Designing an antibody Fv against valine–tRNA ligase from Acinetobacter populi

The site on this ligase poses a problem of charge and solvation. It is largely helical and crowded with lysines and glutamines, with a few nonpolar residues among them, so a binder must compete with water for flexible, polar side chains. All structures and binding outcomes here are computed, and none has been measured.

Target, possibly a single domain of the enzyme: MRTNSISIRLIPKAELGRLQKDLNKIQKQHDQITTKLSNEGFVAKAPAAVVEGKKAKLAEFADQLAKIKANMEQIAAL

Starting Fv: VH: EVQLVESGGGLVQPGGSLRLSCAASGFTLKYWEIHWVRQAPGKGLEWVASIYALEGSTSYADSVKGRFTISADTSKNTAYLQMNSLRAEDTAVYYCARPDDFDSDYDDTGGFGYWGQGTLVTVSS VL: DIQMTQSPSSLSASVGDRVTITCRASQSINNRLAWYQQKPGSAPSLLIYSASTLESGVPSRFSGSRSGTDFTLTISSLQPEDFATYYCQQSSGSPPWTFGQGTKVEIK

Co-folded model of the target and the binder:
């Protein structure tokens, strides 16, 4: 038995709510790392691998924030 | 979306071996601590091991030292738990988990915000 | 190793009740204490980290507090979905990151 294509139905208000919760969490984490990397004492004293790791995480959070915001804009335009 | 998916559980005799996998998606595993936590049937949670692949550092609970080895393949975005010399008391659901990144001090691992669904390991004759 | 003494081991409560669960650390762990909820057949989910900070998406009826090495999880008005087992976990310094033994919250 072959099924026809399955339509995924978006519920725009519910999806925007979920994306807003994700945005809030990622924004908080992004801002916390930004503050840490702005601290000259931390950057000077921490092991290089720790600083490298936080910089990489910051870049990933920034990318995630951009993607979440883009998705929210697309859904809001529907 | 951050996801962790464990696999490799099953039935094994005492003295046997299994390798568990923790496939990560939605983040680059190399930059995050990955932890294994187990739960024996009807019991509480027990931390087992951790790896931080960026630094190459690993840690183990005393109950598994010398028998279990945690590793990561960053090209596959996957962590592994090699379990050797298995005993009946190793019977448990094994979860992999990742912390949220907290900023009170460097190396702060706060709470585990992300968990896989778990994989059951049964060690029985 | 740091031992986490969690109490009570179980409790019975009605919807709407205020519930408190405590953990005591065997030595100072600063604020490095997390609380988890676990329902049967599911992985634990994080409720609170850093002793008192609510994880995103967790209802505001959950709160955490610290007094020295004593930590408390409070549910201000118990809801039907809150019947579960709760664990504390310390993450101070070096592993192991020890858990409390758990508290099962049951419907009265």
């Amino acid at each position: 038995m072959r099924t026809n294509s399955i339509s995924i139905r978006l519920i725009p208000k519910a999806e925007l709510g979920r994306l807003q919760k994700d945005l809030n969490k990622i924004q908080k984490q992004h801002d916390q790392i930004t503050t840490k990397l702005s601290n000259e004492g931390f950057v000077a004293k921490a092991p290089a691998a720790v600083v490298e790791g936080k910089k990489a995480k910051l870049a990933e959070f920034a990318d995630q924030l951009a993607k979440i915001k883009a998705n929210m804009e697309q859904i809001a335009a529907l | 979306e951050v996801q962790l998916v464990e696999s490799g559980g099953g039935l094994v005799q005492p003295g046997g071996s299994l390798r568990l996998s923790c496939a990560a998606s939605g983040f680059t595993l190399k930059y995050w601590e990955i932890h294994w936590v187990r739960q024996a049937p009807g019991k509480g949670l027990e931390w087992v091991a951790s790896i931080y692949a960026l630094e190459g550092s690993t840690s183990y609970a005393d109950s598994v030292k010398g028998r279990f080895t945690i590793s990561a393949d960053t090209s596959k975005n996957t962590a592994y738990l090699q379990m050797n010399s298995l005993r009946a008391e190793d019977t448990a659901v094994y979860y992999c988990a990742r912390p949220d990144d907290f900023d009170s001090d460097y190396d702060d691992t706060g709470g585990f915000g992300y968990w896989g669904q778990g994989t059951l390991v049964t060690v029985s004759s | 190793d740091i031992q986490m003494t969690q109490s009570p081991s179980s409790l019975s409560a009605s919807v709407g009740d205020r519930v408190t669960i405590t953990c005591r650390a065997s030595q100072s762990i600063n604020n490095r204490l997390a609380w988890y909820q676990q329902k049967p057949g599911s992985a634990p989910s994080l409720l609170i980290y850093s002793a008192s900070t609510l994880e995103s998406g967790v209802p505001s009826r959950f709160s955490g507090s610290r007094s020295g090495t004593d930590f408390t999880l409070t549910i201000s008005s118990l809801q039907p979905e809150d019947f579960a087992t709760y664990y504390c976990q310390q993450s101070s310094g070096s592993p192991p990151w020890t858990f409390g033994q758990g508290t099962k919250v049951e419907i009265k």

Binder residues are marked HC (heavy chain) or LC (light chain), and unmarked residues are the target's. Numbering is sequential along each chain. Each variant is built on and compared with the template, the best design so far.

Variant 1. With lysine in place of HC Asp107 and tyrosine in place of LC Thr53, predicted binding is much weaker. HC Asp107 has no steady contact in the template, and LC Thr53 only grazes Lys28. The variant cannot be placed reliably on the target, possibly because it brings positive charge toward a lysine-rich surface.

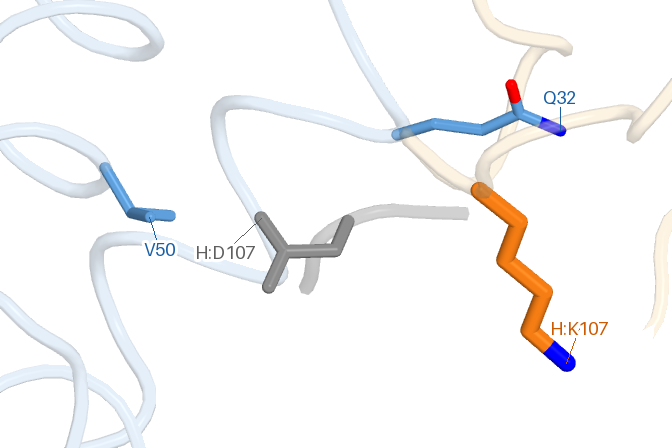
Lysine in place of HC Asp107, overlaid on the template's pose near Gln32 and Val50, with the old side chain gray, the new one orange and target residues blue. Each close-up shows one of several predicted models, with close polar atoms joined by dashes; the description keeps to bonds found in a majority of the models.

Variant 2. Glutamine in place of both HC Tyr31 and HC Asp100 is predicted to impair binding severely. The tyrosine packs against Ala56 and the aspartate forms a salt bridge with Lys25. Glutamine offers neither ring nor charge, and no dependable pose emerges. Either loss could be responsible.

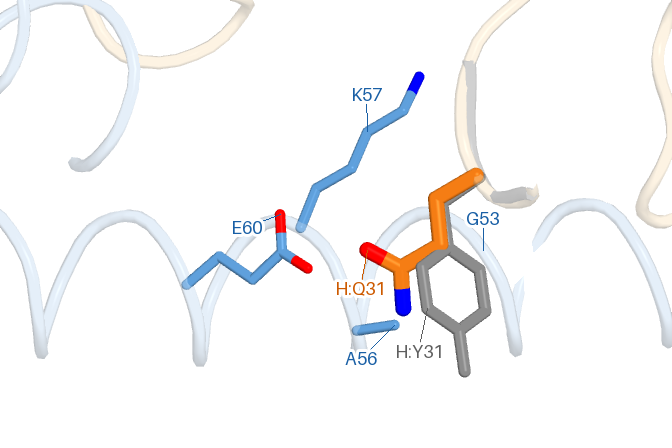
Glutamine in place of HC Tyr31, overlaid on the template's pose near Ala56 and Lys57.

Variant 3. Methionine in place of HC Glu55 and threonine in place of HC Asp103 leave predicted affinity about the same. Methionine trades a contact with Ala49 for packing on Pro47 and Val50, while threonine loses the aspartate's contact with Gln32. The effects may be small or may cancel, and the template stays.

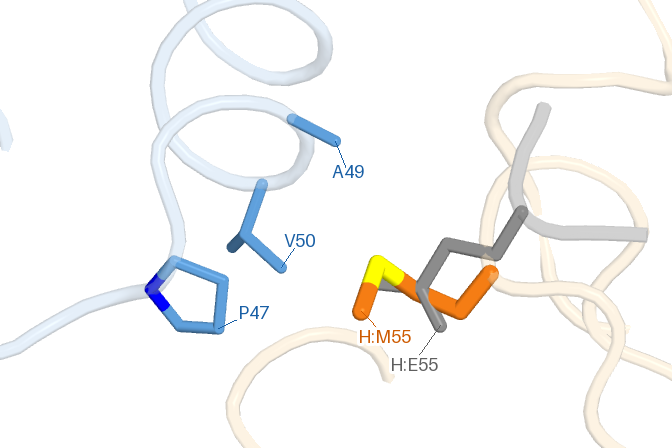
Methionine in place of HC Glu55, with Pro47, Ala49 and Val50.

Variant 4. With glutamate in place of HC Tyr114 and tyrosine in place of LC Ser56, predicted binding is essentially unchanged. A salt bridge to Lys25 replaces HC Tyr114's hydrogen bond and packing there. LC Tyr56 rests on Lys21 and hydrogen-bonds to Asn24, whereas the serine bonds to the Lys21 backbone and lies against Lys25. This looks like an even exchange, and neither mutation is kept.

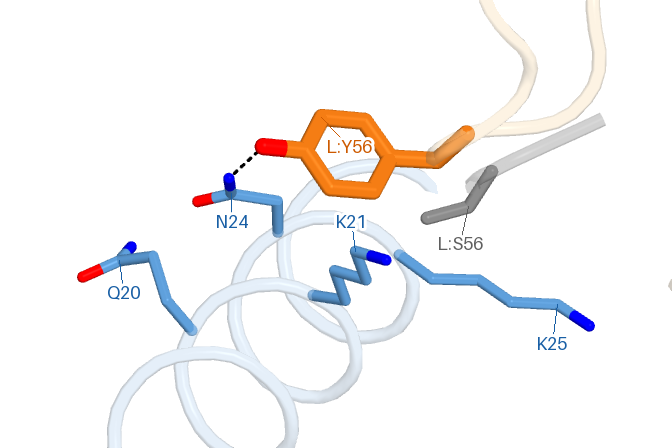
Tyrosine in place of LC Ser56, with Lys21, Asn24 and Lys25.

Variant 5. Glutamine in place of HC Tyr31, now with valine in place of HC Asp101, makes predicted affinity far lower. The binding pose becomes uncertain. HC Asp101, in CDR-H3, pairs with both Lys54 and Lys57, which valine cannot do, although losing the ring on Ala56 may also contribute.

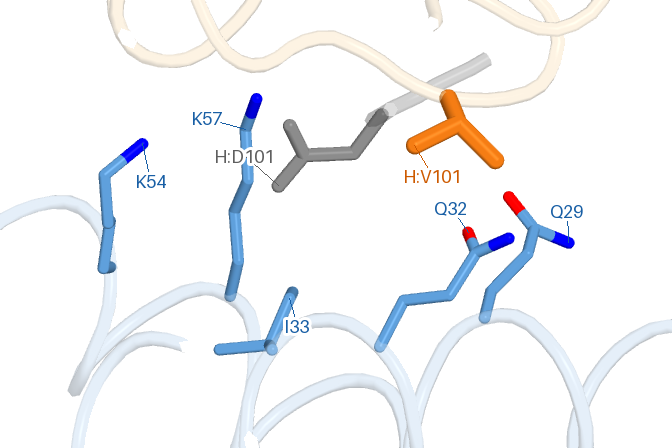
Valine in place of HC Asp101, with Lys54 and Lys57.

Variant 6. For isoleucine in place of HC Gly26 and threonine in place of HC Phe102, predicted binding is stronger. The isoleucine, in CDR-H1, keeps glycine's backbone hydrogen bond to Gln64 and adds side-chain packing there. HC Thr102, like the phenylalanine, hardly reaches the target, but HC Arg98 and HC Asp100 now engage Gln29. Some packing is lost elsewhere, and the source of the gain is unresolved. This becomes the template.

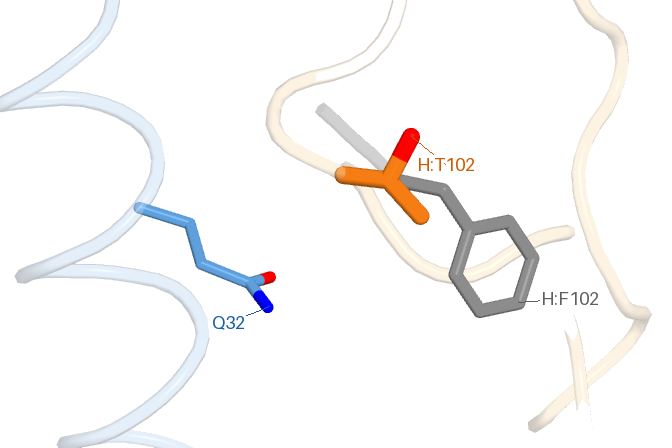
Threonine in place of HC Phe102, with Gln32.

Variant 7. Tryptophan in place of HC Phe27 and phenylalanine in place of HC Tyr31 make little difference to predicted affinity. Either ring at HC 27 only brushes Glu60 and Gln64. HC Phe31 keeps the packing on Ala56 and Lys57, suggesting that the tyrosine hydroxyl is dispensable. Backbone hydrogen bonds to Lys57 and Gln64 drop out, and the template stands.

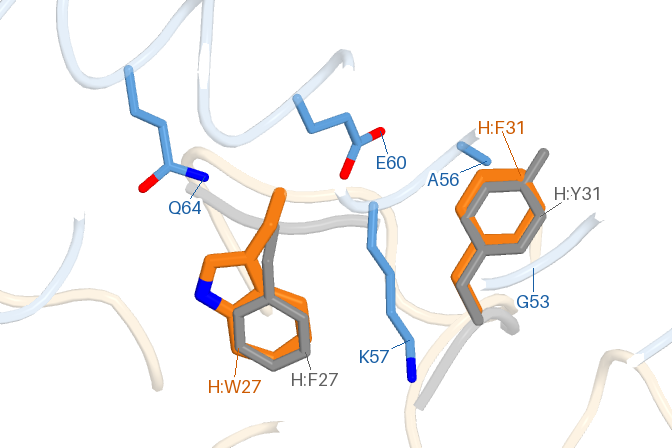
Tryptophan in place of HC Phe27 and phenylalanine in place of HC Tyr31, with Ala56, Lys57, Glu60 and Gln64.

Variant 8. Serine in place of HC Asp100 and tyrosine in place of HC Thr102 are predicted to impair binding greatly. In this template the aspartate packs on Gln29, while the threonine skims Gln32 and Lys54. No trustworthy pose is found. As in variant 2, an acid is removed near Lys25, a plausible but unproven cause.

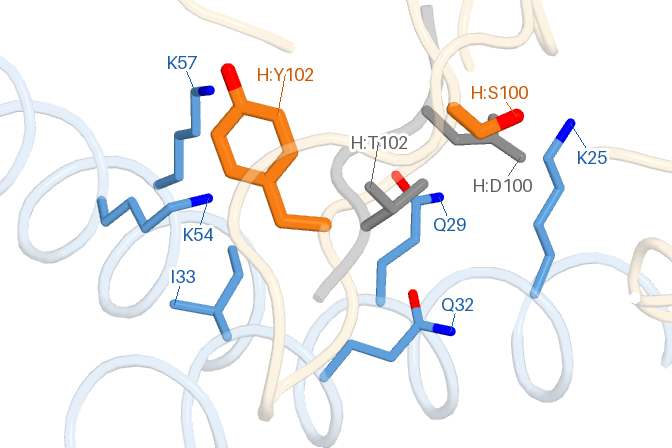
Serine in place of HC Asp100 and tyrosine in place of HC Thr102, overlaid on the template's pose near Lys25, Gln29 and Gln32.

Variant 9. With phenylalanine in place of HC Thr102 and aspartate in place of LC Glu55, predicted affinity is higher. The restored ring now packs on Lys25, Lys28 and Gln29, whose methylene groups can offer a nonpolar surface. The shorter LC acid retains the salt bridge to Lys25, and LC Ser56 regains its bond to the Lys21 backbone, though HC Arg98 and HC Asp100 release Gln29. The ring lacks this packing in the starting design, so its fit seems to depend on its surroundings. Both mutations enter the template.

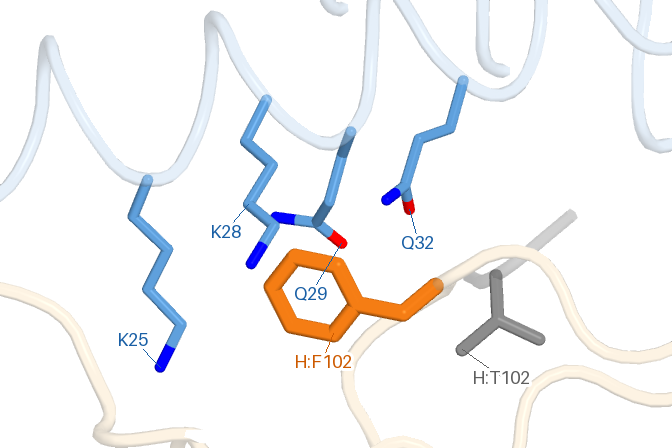
Phenylalanine in place of HC Thr102, with Lys25, Lys28 and Gln29.

Variant 10. Given valine in place of HC Leu54 and glutamate in place of HC Gly113, predicted binding is far weaker. Valine still packs on Ala49, and the glutamate adds a salt bridge to Lys25, which the glycine scarcely meets. HC Ile26 loses its bond to Gln64, but the contacts do not explain so large a drop. The loop may need glycine's conformational freedom.

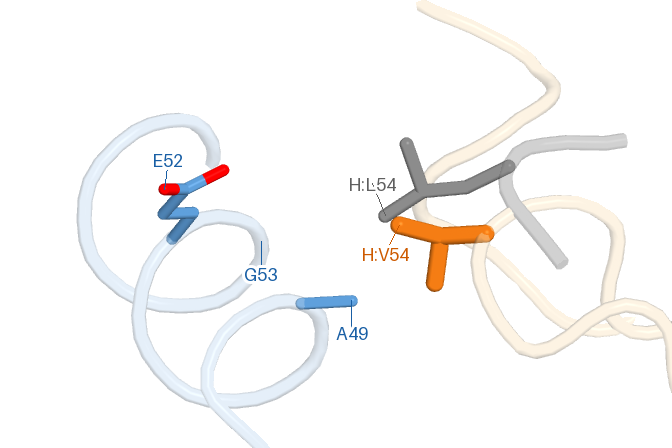
Valine in place of HC Leu54, with Ala49 and Glu52.

Variant 11. Histidine in place of HC Tyr31 and isoleucine in place of HC Phe102 send predicted affinity sharply lower. Histidine preserves the contacts with Ala56 and Lys57. Isoleucine packs on Gln29 and Gln32, leaving Lys25 and Lys28, and HC Asp101 loses a backbone bond to Gln29. The missing flat ring may matter, as may histidine's greater polarity.

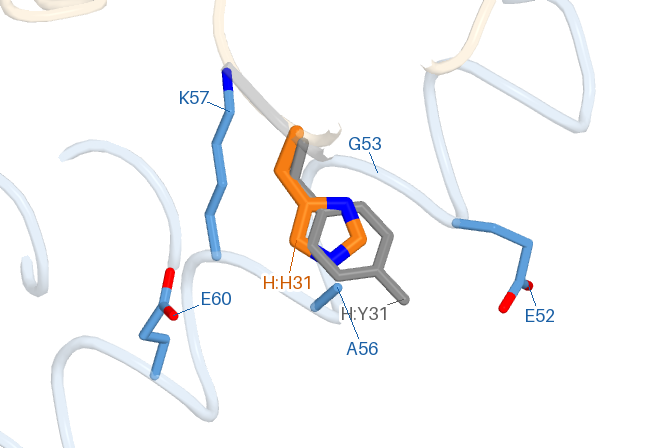
Histidine in place of HC Tyr31, with Ala56 and Lys57.

Variant 12. With threonine in place of HC Ile26 and alanine in place of HC Gly113, predicted binding is much weaker. Threonine keeps the backbone bond to Gln64 but not the packing, and alanine remains at the fringe of Lys25. Such modest changes, alongside variant 10, suggest that HC 113 tolerates a side chain poorly.

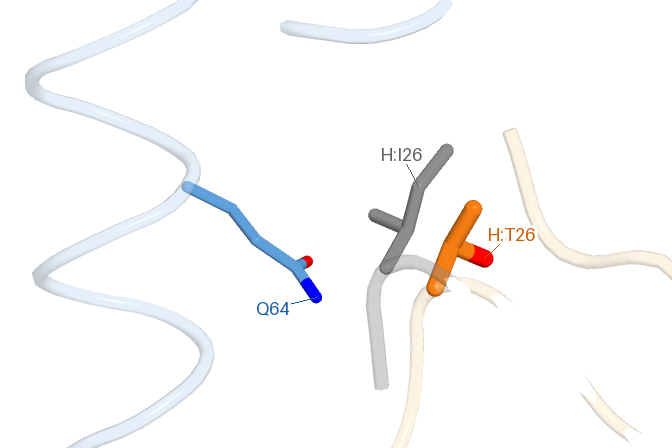
Threonine in place of HC Ile26, with Gln64.

Variant 13. Isoleucine in place of LC Tyr49 and glycine in place of LC Ser56 are predicted to impair binding heavily. The framework tyrosine's hydrogen bond to Lys28 disappears, as do the serine's bond to Lys21 and its packing on Lys21 and Lys25. New HC backbone bonds to Lys25 and Lys36 apparently cannot compensate.

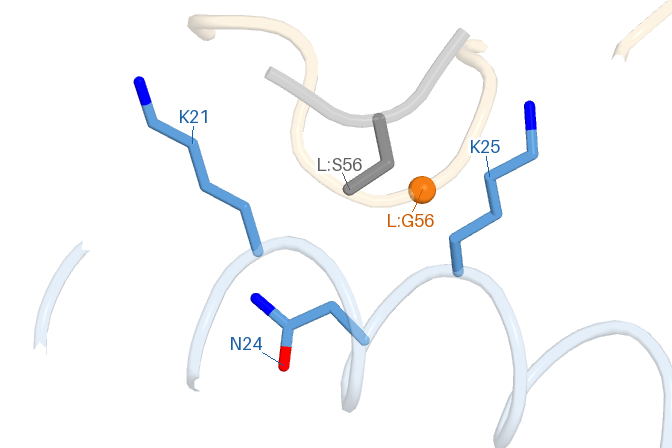
Glycine in place of LC Ser56, with Lys21, Asn24 and Lys25.

Variant 14. Glutamine in place of HC Glu33 and tyrosine in place of HC Asp107 are predicted to improve binding. Neither residue at HC 33 makes steady contact. HC Asp107 only grazes Lys54, whereas the tyrosine covers Pro47 and Val50, a nonpolar patch suited to a ring. HC Tyr52 and HC Ser104 gain hydrogen bonds to Ala49 and Lys54, respectively, while HC Ile26 stops packing on Gln64. The new ring is a likely contributor, and both mutations are carried forward.

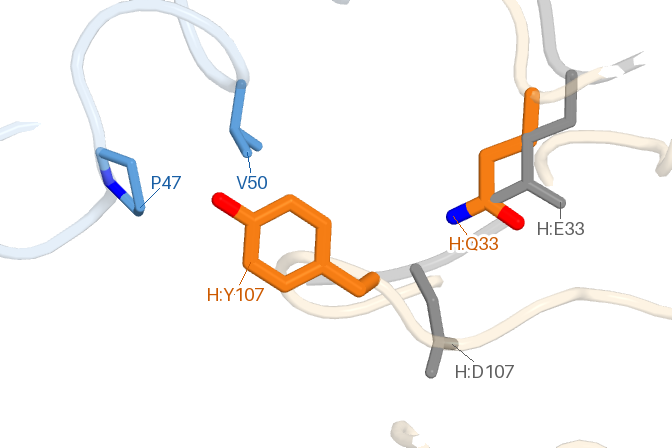
Glutamine in place of HC Glu33 and tyrosine in place of HC Asp107, with Pro47 and Val50.

Variant 15. With tyrosine in place of HC Phe27 and glutamate in place of HC Asp101, predicted affinity is lower. HC 27 remains peripheral. Glutamate keeps the salt bridges to Lys54 and Lys57, but HC Phe102 slips off Lys28 and Gln29, and HC Asp103 loses its bond to Gln32. The extra methylene may displace the loop.

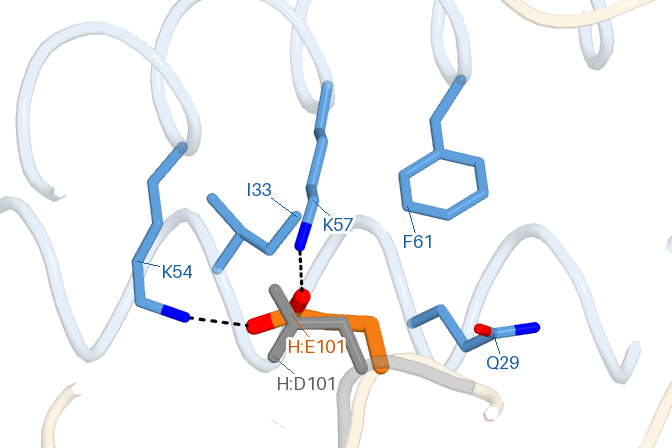
Glutamate in place of HC Asp101, with Gln29, Lys54, Lys57 and Phe61.

Variant 16. For leucine in place of HC Tyr31 and phenylalanine in place of HC Tyr52, predicted binding is weaker. Leucine still packs on Ala56 and also engages Lys57. HC Phe52 loses the tyrosine's packing and hydrogen bond at Ala49, and HC Leu54 and HC Glu55 lose their packing too. The hydroxyl may help hold CDR-H2 against the helix.

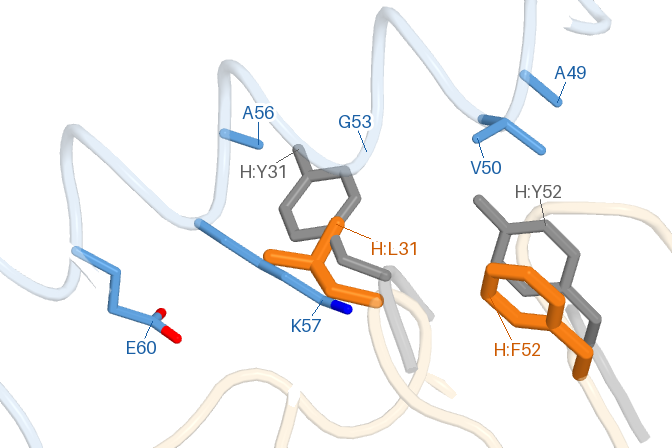
Leucine in place of HC Tyr31 and phenylalanine in place of HC Tyr52, with Ala49, Ala56 and Lys57.

Variant 17. Glutamate in place of HC Arg98 and leucine in place of HC Asp103 leave predicted affinity far lower. The arginine just reaches Gln29, while the aspartate now bonds to Gln32 and forms a salt bridge with Lys36. No pose is reliable. Threonine at HC 103 is tolerated on the earlier template in variant 3, so the charge reversal at the base of CDR-H3 is also suspect.

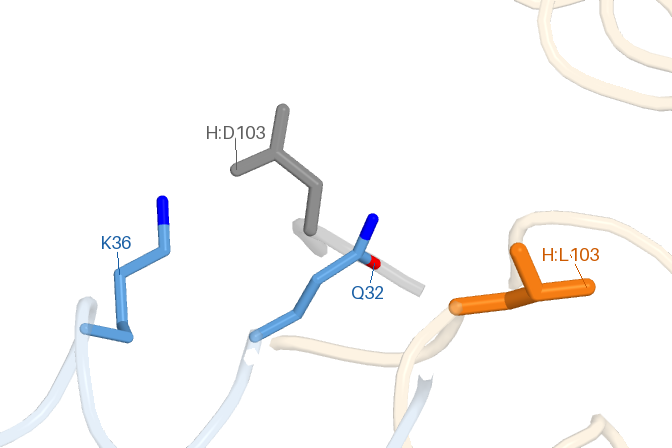
Leucine in place of HC Asp103, overlaid on the template's pose near Gln32 and Lys36.

Variant 18. Tyrosine in place of HC Leu54 and tryptophan in place of LC Tyr49 are predicted to impair binding markedly. HC Tyr54 keeps the packing on Ala49 and Glu52. Tryptophan lies against Lys28 without the hydrogen bond, and CDR-H3 loses contacts with Gln32, Pro47 and Lys54. As in variant 13, the missing LC hydroxyl may be costly.

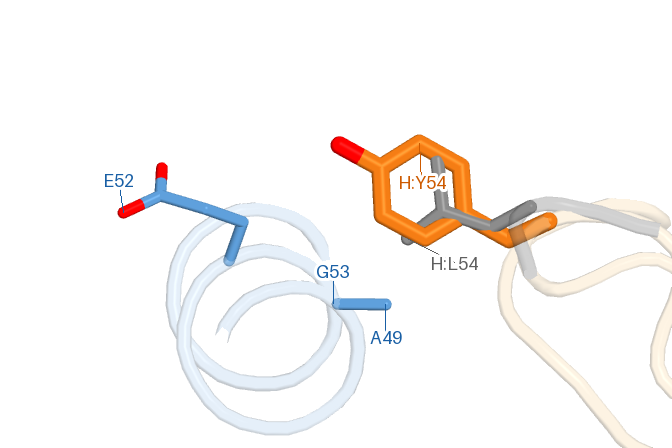
Tyrosine in place of HC Leu54, with Ala49 and Glu52.

The best design is variant 14, with HC Ile26, HC Gln33, HC Tyr107 and LC Asp55 as its net mutations. Its interface is modelled with confidence, and its predicted binding is much stronger than the starting design's.

Final Fv: VH: EVQLVESGGGLVQPGGSLRLSCAASIFTLKYWQIHWVRQAPGKGLEWVASIYALEGSTSYADSVKGRFTISADTSKNTAYLQMNSLRAEDTAVYYCARPDDFDSDYYDTGGFGYWGQGTLVTVSS VL: DIQMTQSPSSLSASVGDRVTITCRASQSINNRLAWYQQKPGSAPSLLIYSASTLDSGVPSRFSGSRSGTDFTLTISSLQPEDFATYYCQQSSGSPPWTFGQGTKVEIK

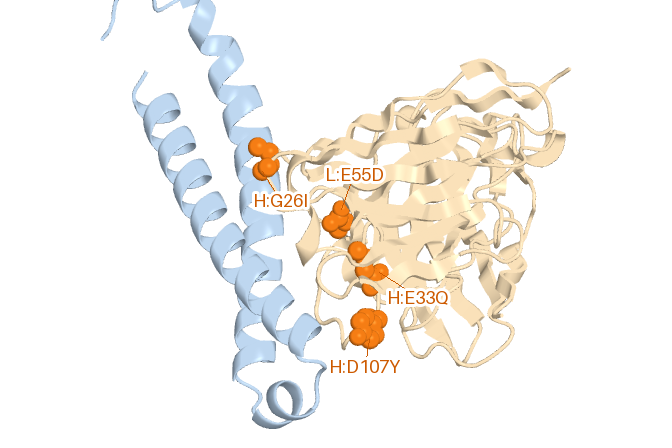
The final complex, with the target pale blue, the binder pale orange and side chains that differ from the start as orange spheres.

Because mutations come in pairs, preferences at single positions are inferences. The predictions favor short acids facing the lysines: HC Asp100 and LC Asp55 at Lys25, HC Asp101 between Lys54 and Lys57, and HC Asp103 and HC Asp105 at Lys36. They favor aromatic rings for packing, with HC 31 on Ala56, HC Trp32 on Lys57 and Phe61, HC Phe102 across Lys25, Lys28 and Gln29, and HC Tyr106 and HC Tyr107 over the patch from Phe42 to Val50. Tyrosine hydroxyls suit HC 52 and LC 49, where they can bond to Ala49 and Lys28. The predictions argue against removing the acids at HC 100 and HC 101, putting lysine at HC 107, replacing HC Leu54 or adding a side chain at HC Gly113, even one that gains a salt bridge.